Interviewer: The target is maturase K from Rotaria sordida. Its sequence is: MKIFLPSQLDLFNGKQWEEYLRKTQITKFNFKFILSQNVILNENESILLDSFRSSFWLEEKHWYVAFSKNRWNRHYIEKSIYSISRFRPRCIHYAEITYPPLSTTLLDILQDIFYSKPINNLYLDFNKSIASSIYRFIHVNCVILIGPTLPSVNILNSIVDLSQVNELDISLTQNISIGQIHLLLEHTSRLNHLIMKNFISLFIPPFIYSFLYNQRMAI

The starting design is a 67-residue minibinder: GWTYRVRRLPDDDDDDEEAEELAREAHEENPDSPYPILLISIELDGGETIRLLIEASPDGPGPFELL

What is the site like?

Designer: It is an exposed strand edge flanked by hydrophobic and basic side chains. The binder's third strand pairs with target residues K28 to S36, and its first helix lies near target R86. All structures and binding outcomes here are computed predictions, with no measurement behind them. Each mutant is compared with the parent sequence, which changes only when a mutant improves on it.

Interviewer: Are I42T and L53V together a gain, a loss, or a wash?

Designer: A predicted loss. In the parent sequence, I42 in the second strand touches target L11, and L53 in the third rests against target K32 and F87. The smaller side chains may cover these poorly, but the mutant cannot be placed reliably.

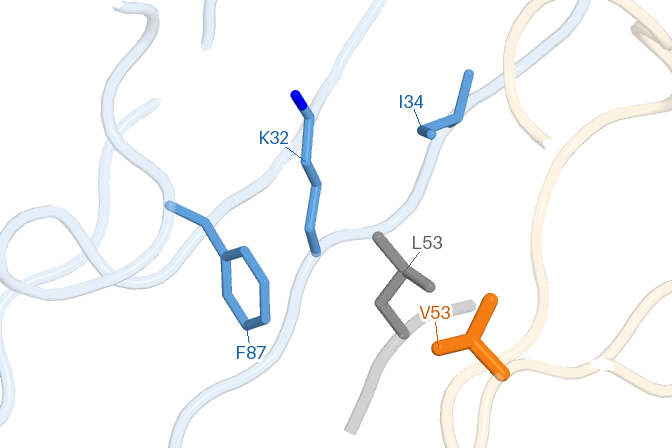
L53V is overlaid on the parent pose near target K32, I34 and F87, with the old side chain gray, the new one orange and target residues blue. The close-ups each come from a single predicted structure, whose polar contacts are dashed; some don't hold up in repeat predictions, and the text doesn't count them.

Interviewer: Which direction does binding move with A56R and L66D?

Designer: It is predicted to stay about flat, although the pose changes. Strand residue 56 gives up faint contacts around target I26, and loop residue 66 brushes target K2 instead of M1. Neither had much contact to lose.

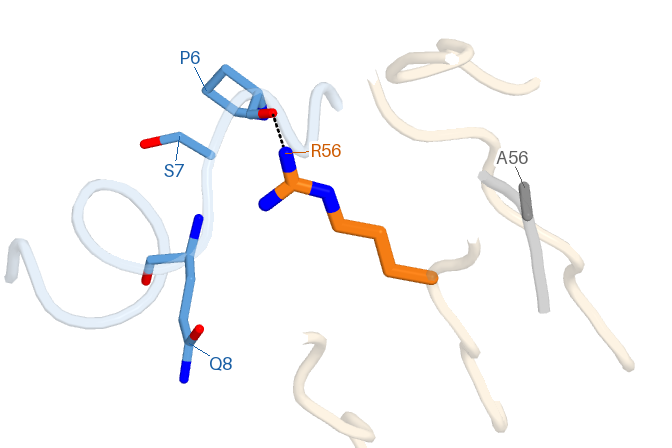
A56R is shown with target P6, S7 and Q8.

Interviewer: Does L22I make the association less stable?

Designer: No, the modelled association becomes far more stable. This first-helix side chain moves from target I34 to K32 and F87, while binder E25 gains packing against target R90, and binder R51 against target I34. Isoleucine branches closer to the backbone than leucine, which may suit this surface. L22I is kept.

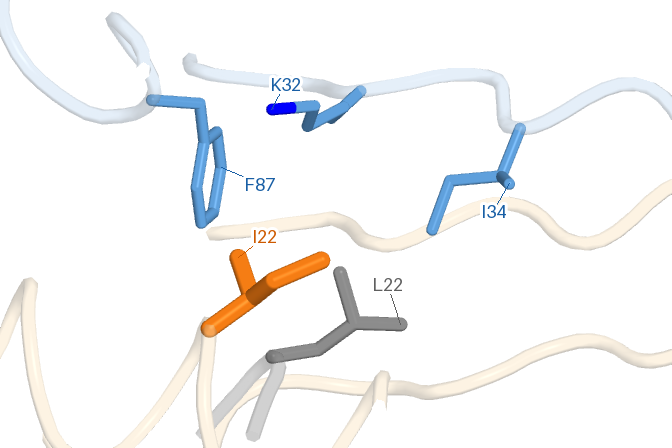
L22I is shown with target K32, I34 and F87.

Interviewer: Before I put A56V on the order sheet, does it hurt binding?

Designer: Yes, predicted binding suffers. Alanine in the pairing strand now sits against target I26, whereas valine only grazes target L11 in a different pose. The extra bulk may not fit.

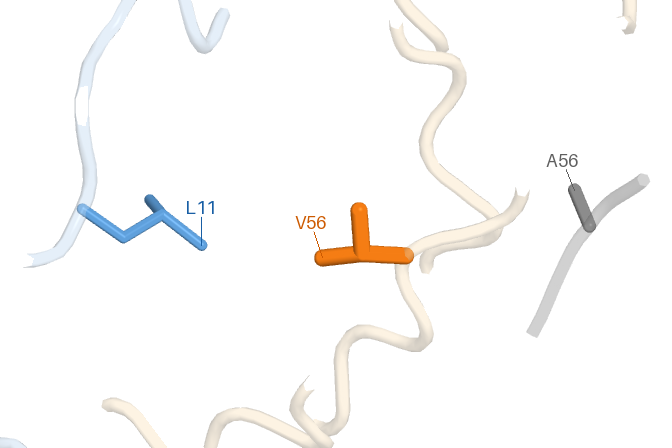
A56V is shown beside target L11.

Interviewer: A quick check on D59N: gain, loss, or wash?

Designer: A large predicted loss. This loop residue loses its light touch on target I26, and the binder repositions. So faint a contact doesn't explain why removing the charge costs so much.

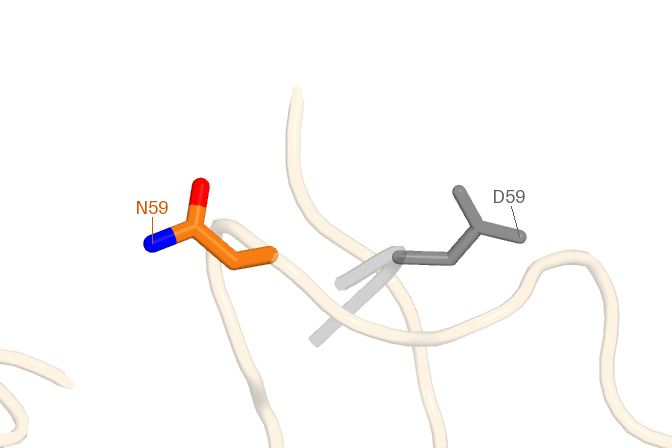
D59N is shown with no target residue close enough to draw.

Interviewer: Where does binding go with E18D and L44Y?

Designer: Sharply downward, in the prediction. Helix residue E18 lies against target I34, near the like charge of target E78; the shorter aspartate holds no lasting contact. Strand residue 44 moves from target Q8 to I26 as the pose changes. Either replacement could be responsible.

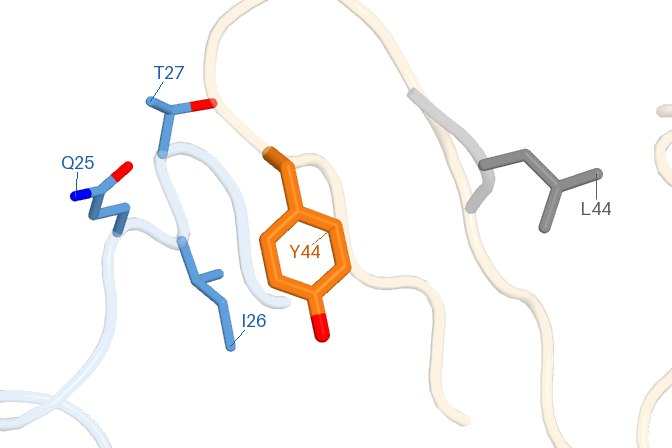
L44Y is shown with target Q25, I26 and T27.

Interviewer: Do L52M and L66G destabilize the association?

Designer: Yes, it is expected to be less stable. Strand residue L52 nestles against target W17 and F33, and loop residue L66 skims target M1 and K2. Both positions disengage in an altered pose. Losing the aromatic packing seems the likelier cause, though it isn't isolated.

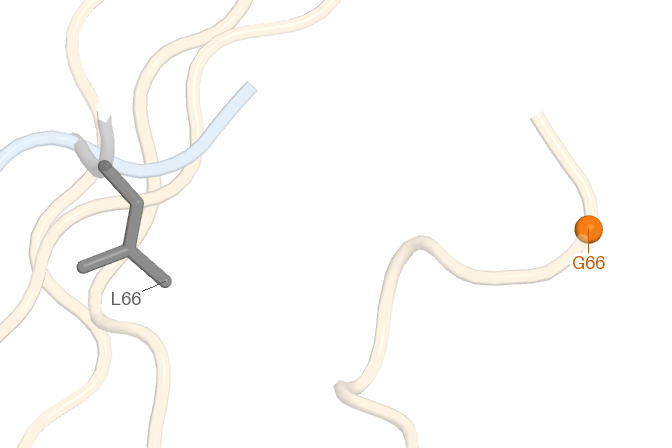
L66G is shown with no target residue in drawing range.

Interviewer: Would H27E hurt binding?

Designer: Yes, predicted binding suffers badly. The helix histidine only brushes target R86. Glutamate, in a different pose, hydrogen-bonds to the backbone of target Q37 and leans on target Y76. These contacts leave the size of the loss unexplained.

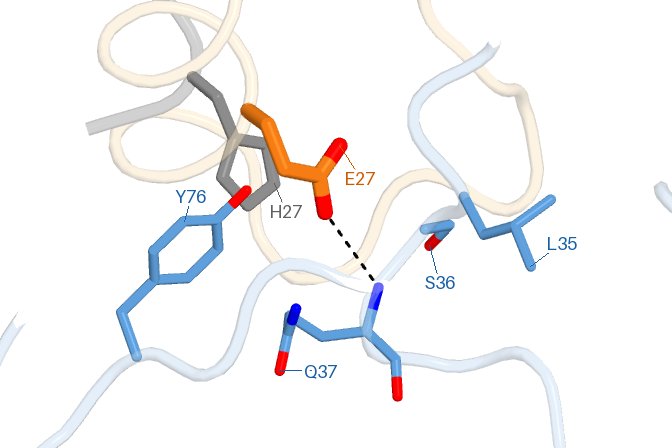
H27E is shown with target L35, S36, Q37 and Y76.

Interviewer: Is T49S a gain, a loss, or a wash?

Designer: A predicted gain, and it is kept. Serine preserves this strand position's backbone hydrogen bonds to target S36, though threonine's side-chain bond disappears. Elsewhere, binder F64 gains contact with target I26. The methyl group seems dispensable, but the local contacts don't explain the benefit.

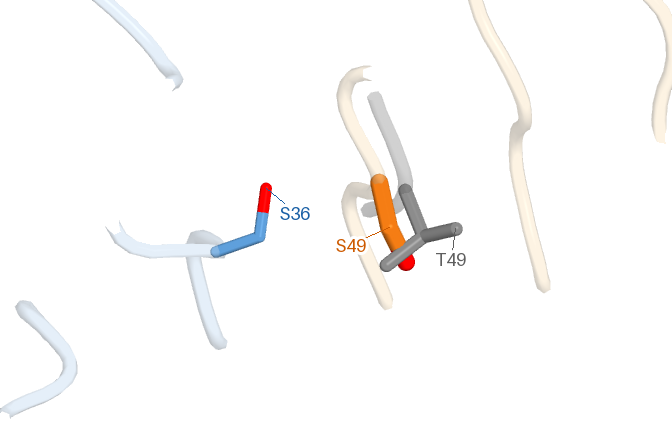
T49S is shown beside target S36.

Interviewer: Which way does binding move with I50M and L52P?

Designer: Far downward, as modelled. I50 fits against target F12, F33 and L35, and L52 against target W17 and F33. All of that vanishes as the pose changes. Proline lacks a backbone amide hydrogen and may distort the strand, although methionine could contribute too.

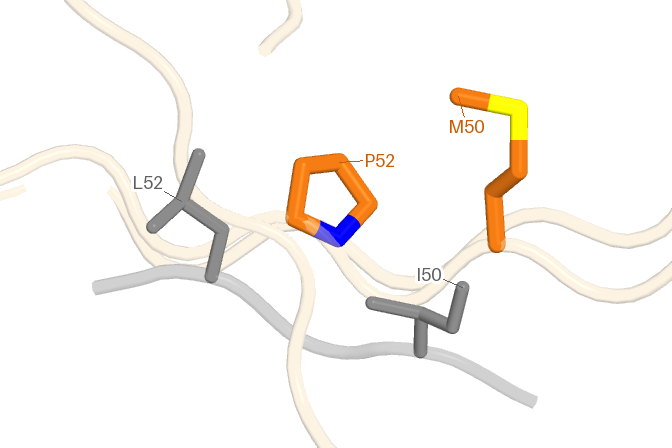
I50M and L52P are shown with no target residue near enough to draw.

Interviewer: Do Y35D and P63L make the association less stable?

Designer: No, it is predicted to be more stable, and both are kept. Loop residue 35 trades a glancing contact with target K28 for a salt bridge, and binder E55 also pairs with that lysine. In the second helix, L63 retains the backbone bond to target Y20 and contact with target I26, and adds packing against Y20, while binder F64 loses both partners. Charge pairing, hydrophobic contact or both may help.

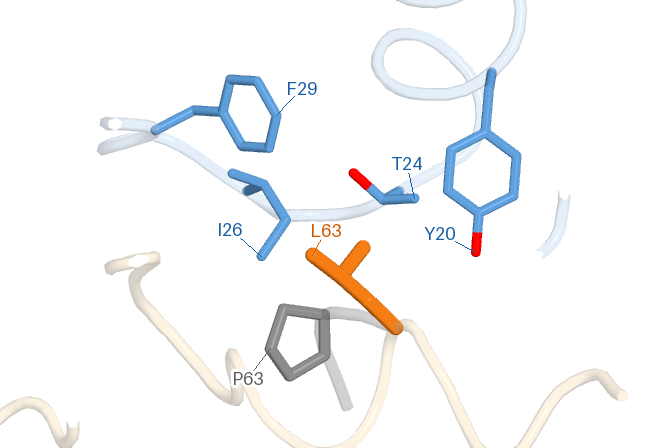
P63L is shown with target Y20, T24, I26 and F29.

Interviewer: Before I order L53Q, does it hurt binding?

Designer: Yes, computed binding suffers greatly. Leucine lies across target K32 and I34 while its backbone bonds to K32. Glutamine keeps none of this, and the binder shifts. A polar amide probably suits that greasy surface poorly.

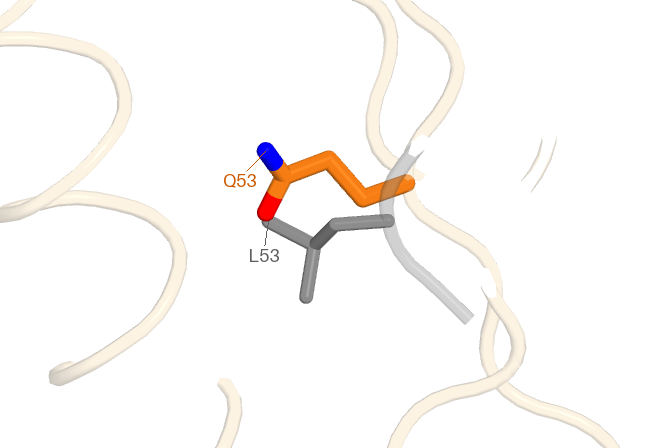
L53Q is shown without target residues, none being close enough.

Interviewer: And E29Y: gain, loss, or wash?

Designer: A predicted loss. The helix glutamate forms salt bridges with target R88 and R90, whereas tyrosine merely rests against R90. Binder R51 also loses its bridge to target E78. New packing elsewhere apparently cannot compensate.

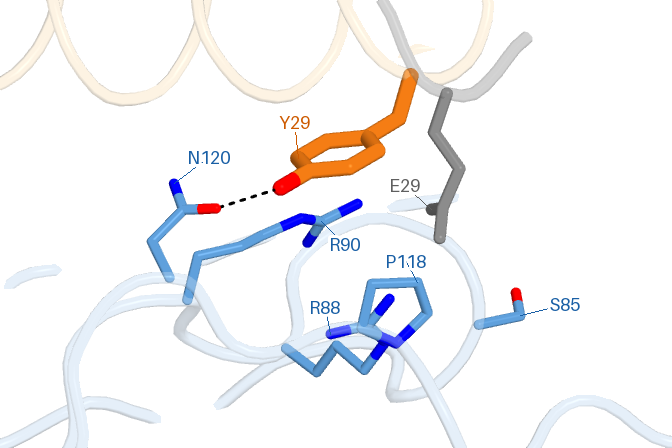
E29Y is shown with target S85, R88, R90, P118 and N120.

Interviewer: Which direction does binding take with G47E and L53V?

Designer: Steeply downward, by prediction. Strand residue 47 loses its slight contact with target N38. Valine touches target F87 and bonds to the backbone of target N30 instead of K32, suggesting that the strand pairing slips. Both mutants containing L53V fare worse, but neither isolates it.

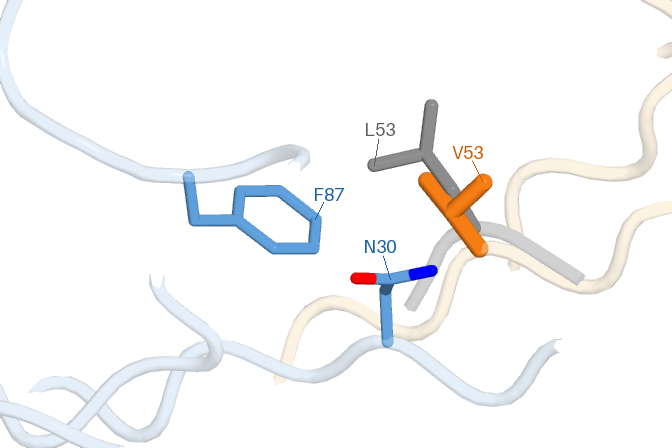
L53V is shown with target N30 and F87.

Interviewer: Is the association less stable with E65Q?

Designer: No, modelled stability is about the same. Neither side chain at this second-helix position steadily engages the target, so its charge probably matters little. Binder L53 and S57 lose some packing without evident cost.

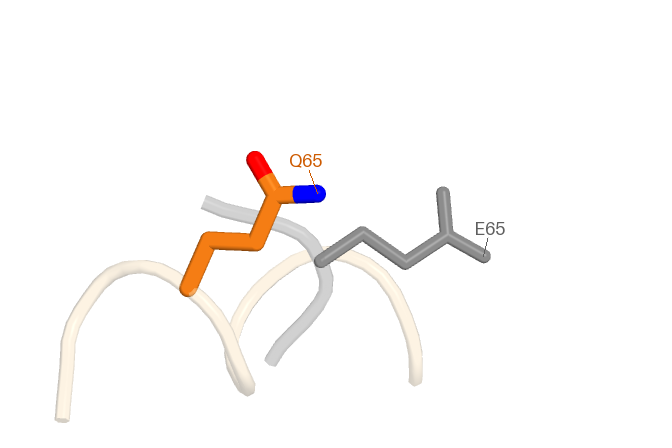
E65Q is shown with no target residue close by.

Interviewer: Would the reversions I22L and L63P hurt binding?

Designer: Yes, predicted binding suffers severely. Residue 22 leaves target K32 and F87 for I34 and W72, and residue 63 lets go of target Y20 and I26. Binder E18 and E25 lose packing too. This fits the earlier gains, though the blame can't be divided.

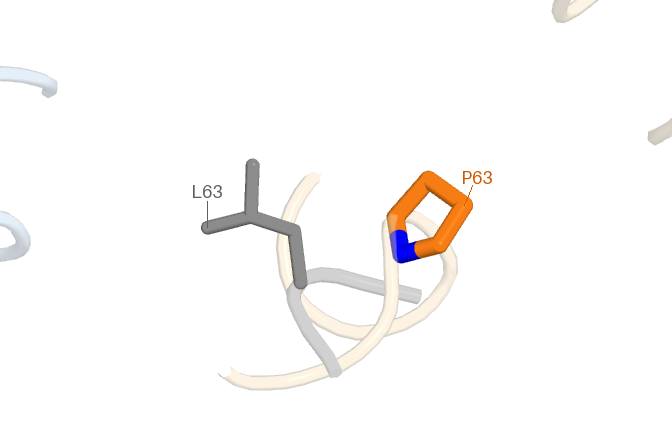
L63P is shown with no target residue within drawing distance.

Interviewer: A quick check on E25D: gain, loss, or wash?

Designer: A predicted wash, so the parent sequence stays. The shorter helix side chain still touches target R90, and the residue adds hydrogen bonds to target R90 and N120. Such bonds compete with water, which may explain why they add little.

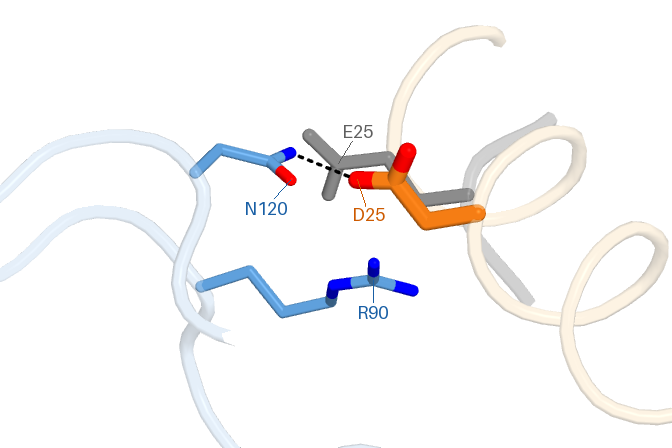
E25D is shown with target R90 and N120.

Interviewer: Which design comes out best overall?

Designer: The one carrying L22I, Y35D, T49S and P63L. It is predicted to bind far better than the start, with a confidently modelled interface: GWTYRVRRLPDDDDDDEEAEEIAREAHEENPDSPDPILLISIELDGGESIRLLIEASPDGPGLFELL

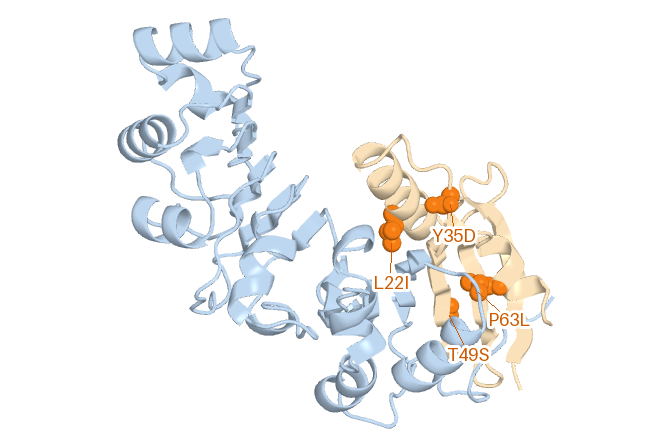
The final complex shows the target in pale blue, the binder in pale orange and side chains that differ from the start as orange spheres.

Interviewer: So what does this target want from a binder?

Designer: The predictions favor a strand, binder residues 49 to 57, paired along target S36 back to T27. It carries hydrophobic side chains: I50 against target F12 and L35, L52 against target F33, L53 against target K32 and I34, and I54 against target F29. Small residues suit its ends, with serine preferred to threonine at 49 and alanine to valine at 56.

Around that strand, they favor isoleucine at binder position 22, facing target K32 and F87, and glutamate at 29, facing target R88 and R90. Aspartate at 35 beside target K28 and leucine at 63 beside target Y20 are supported as a pair. Binder positions 25 and 65 tolerate conservative replacements.

They disfavor glutamine at binder position 53 and tyrosine at 29 and, less certainly, valine at 53 or methionine or proline at 52. They also argue for keeping binder H27 and D59, where replacements are costly even though both residues hardly reach the target.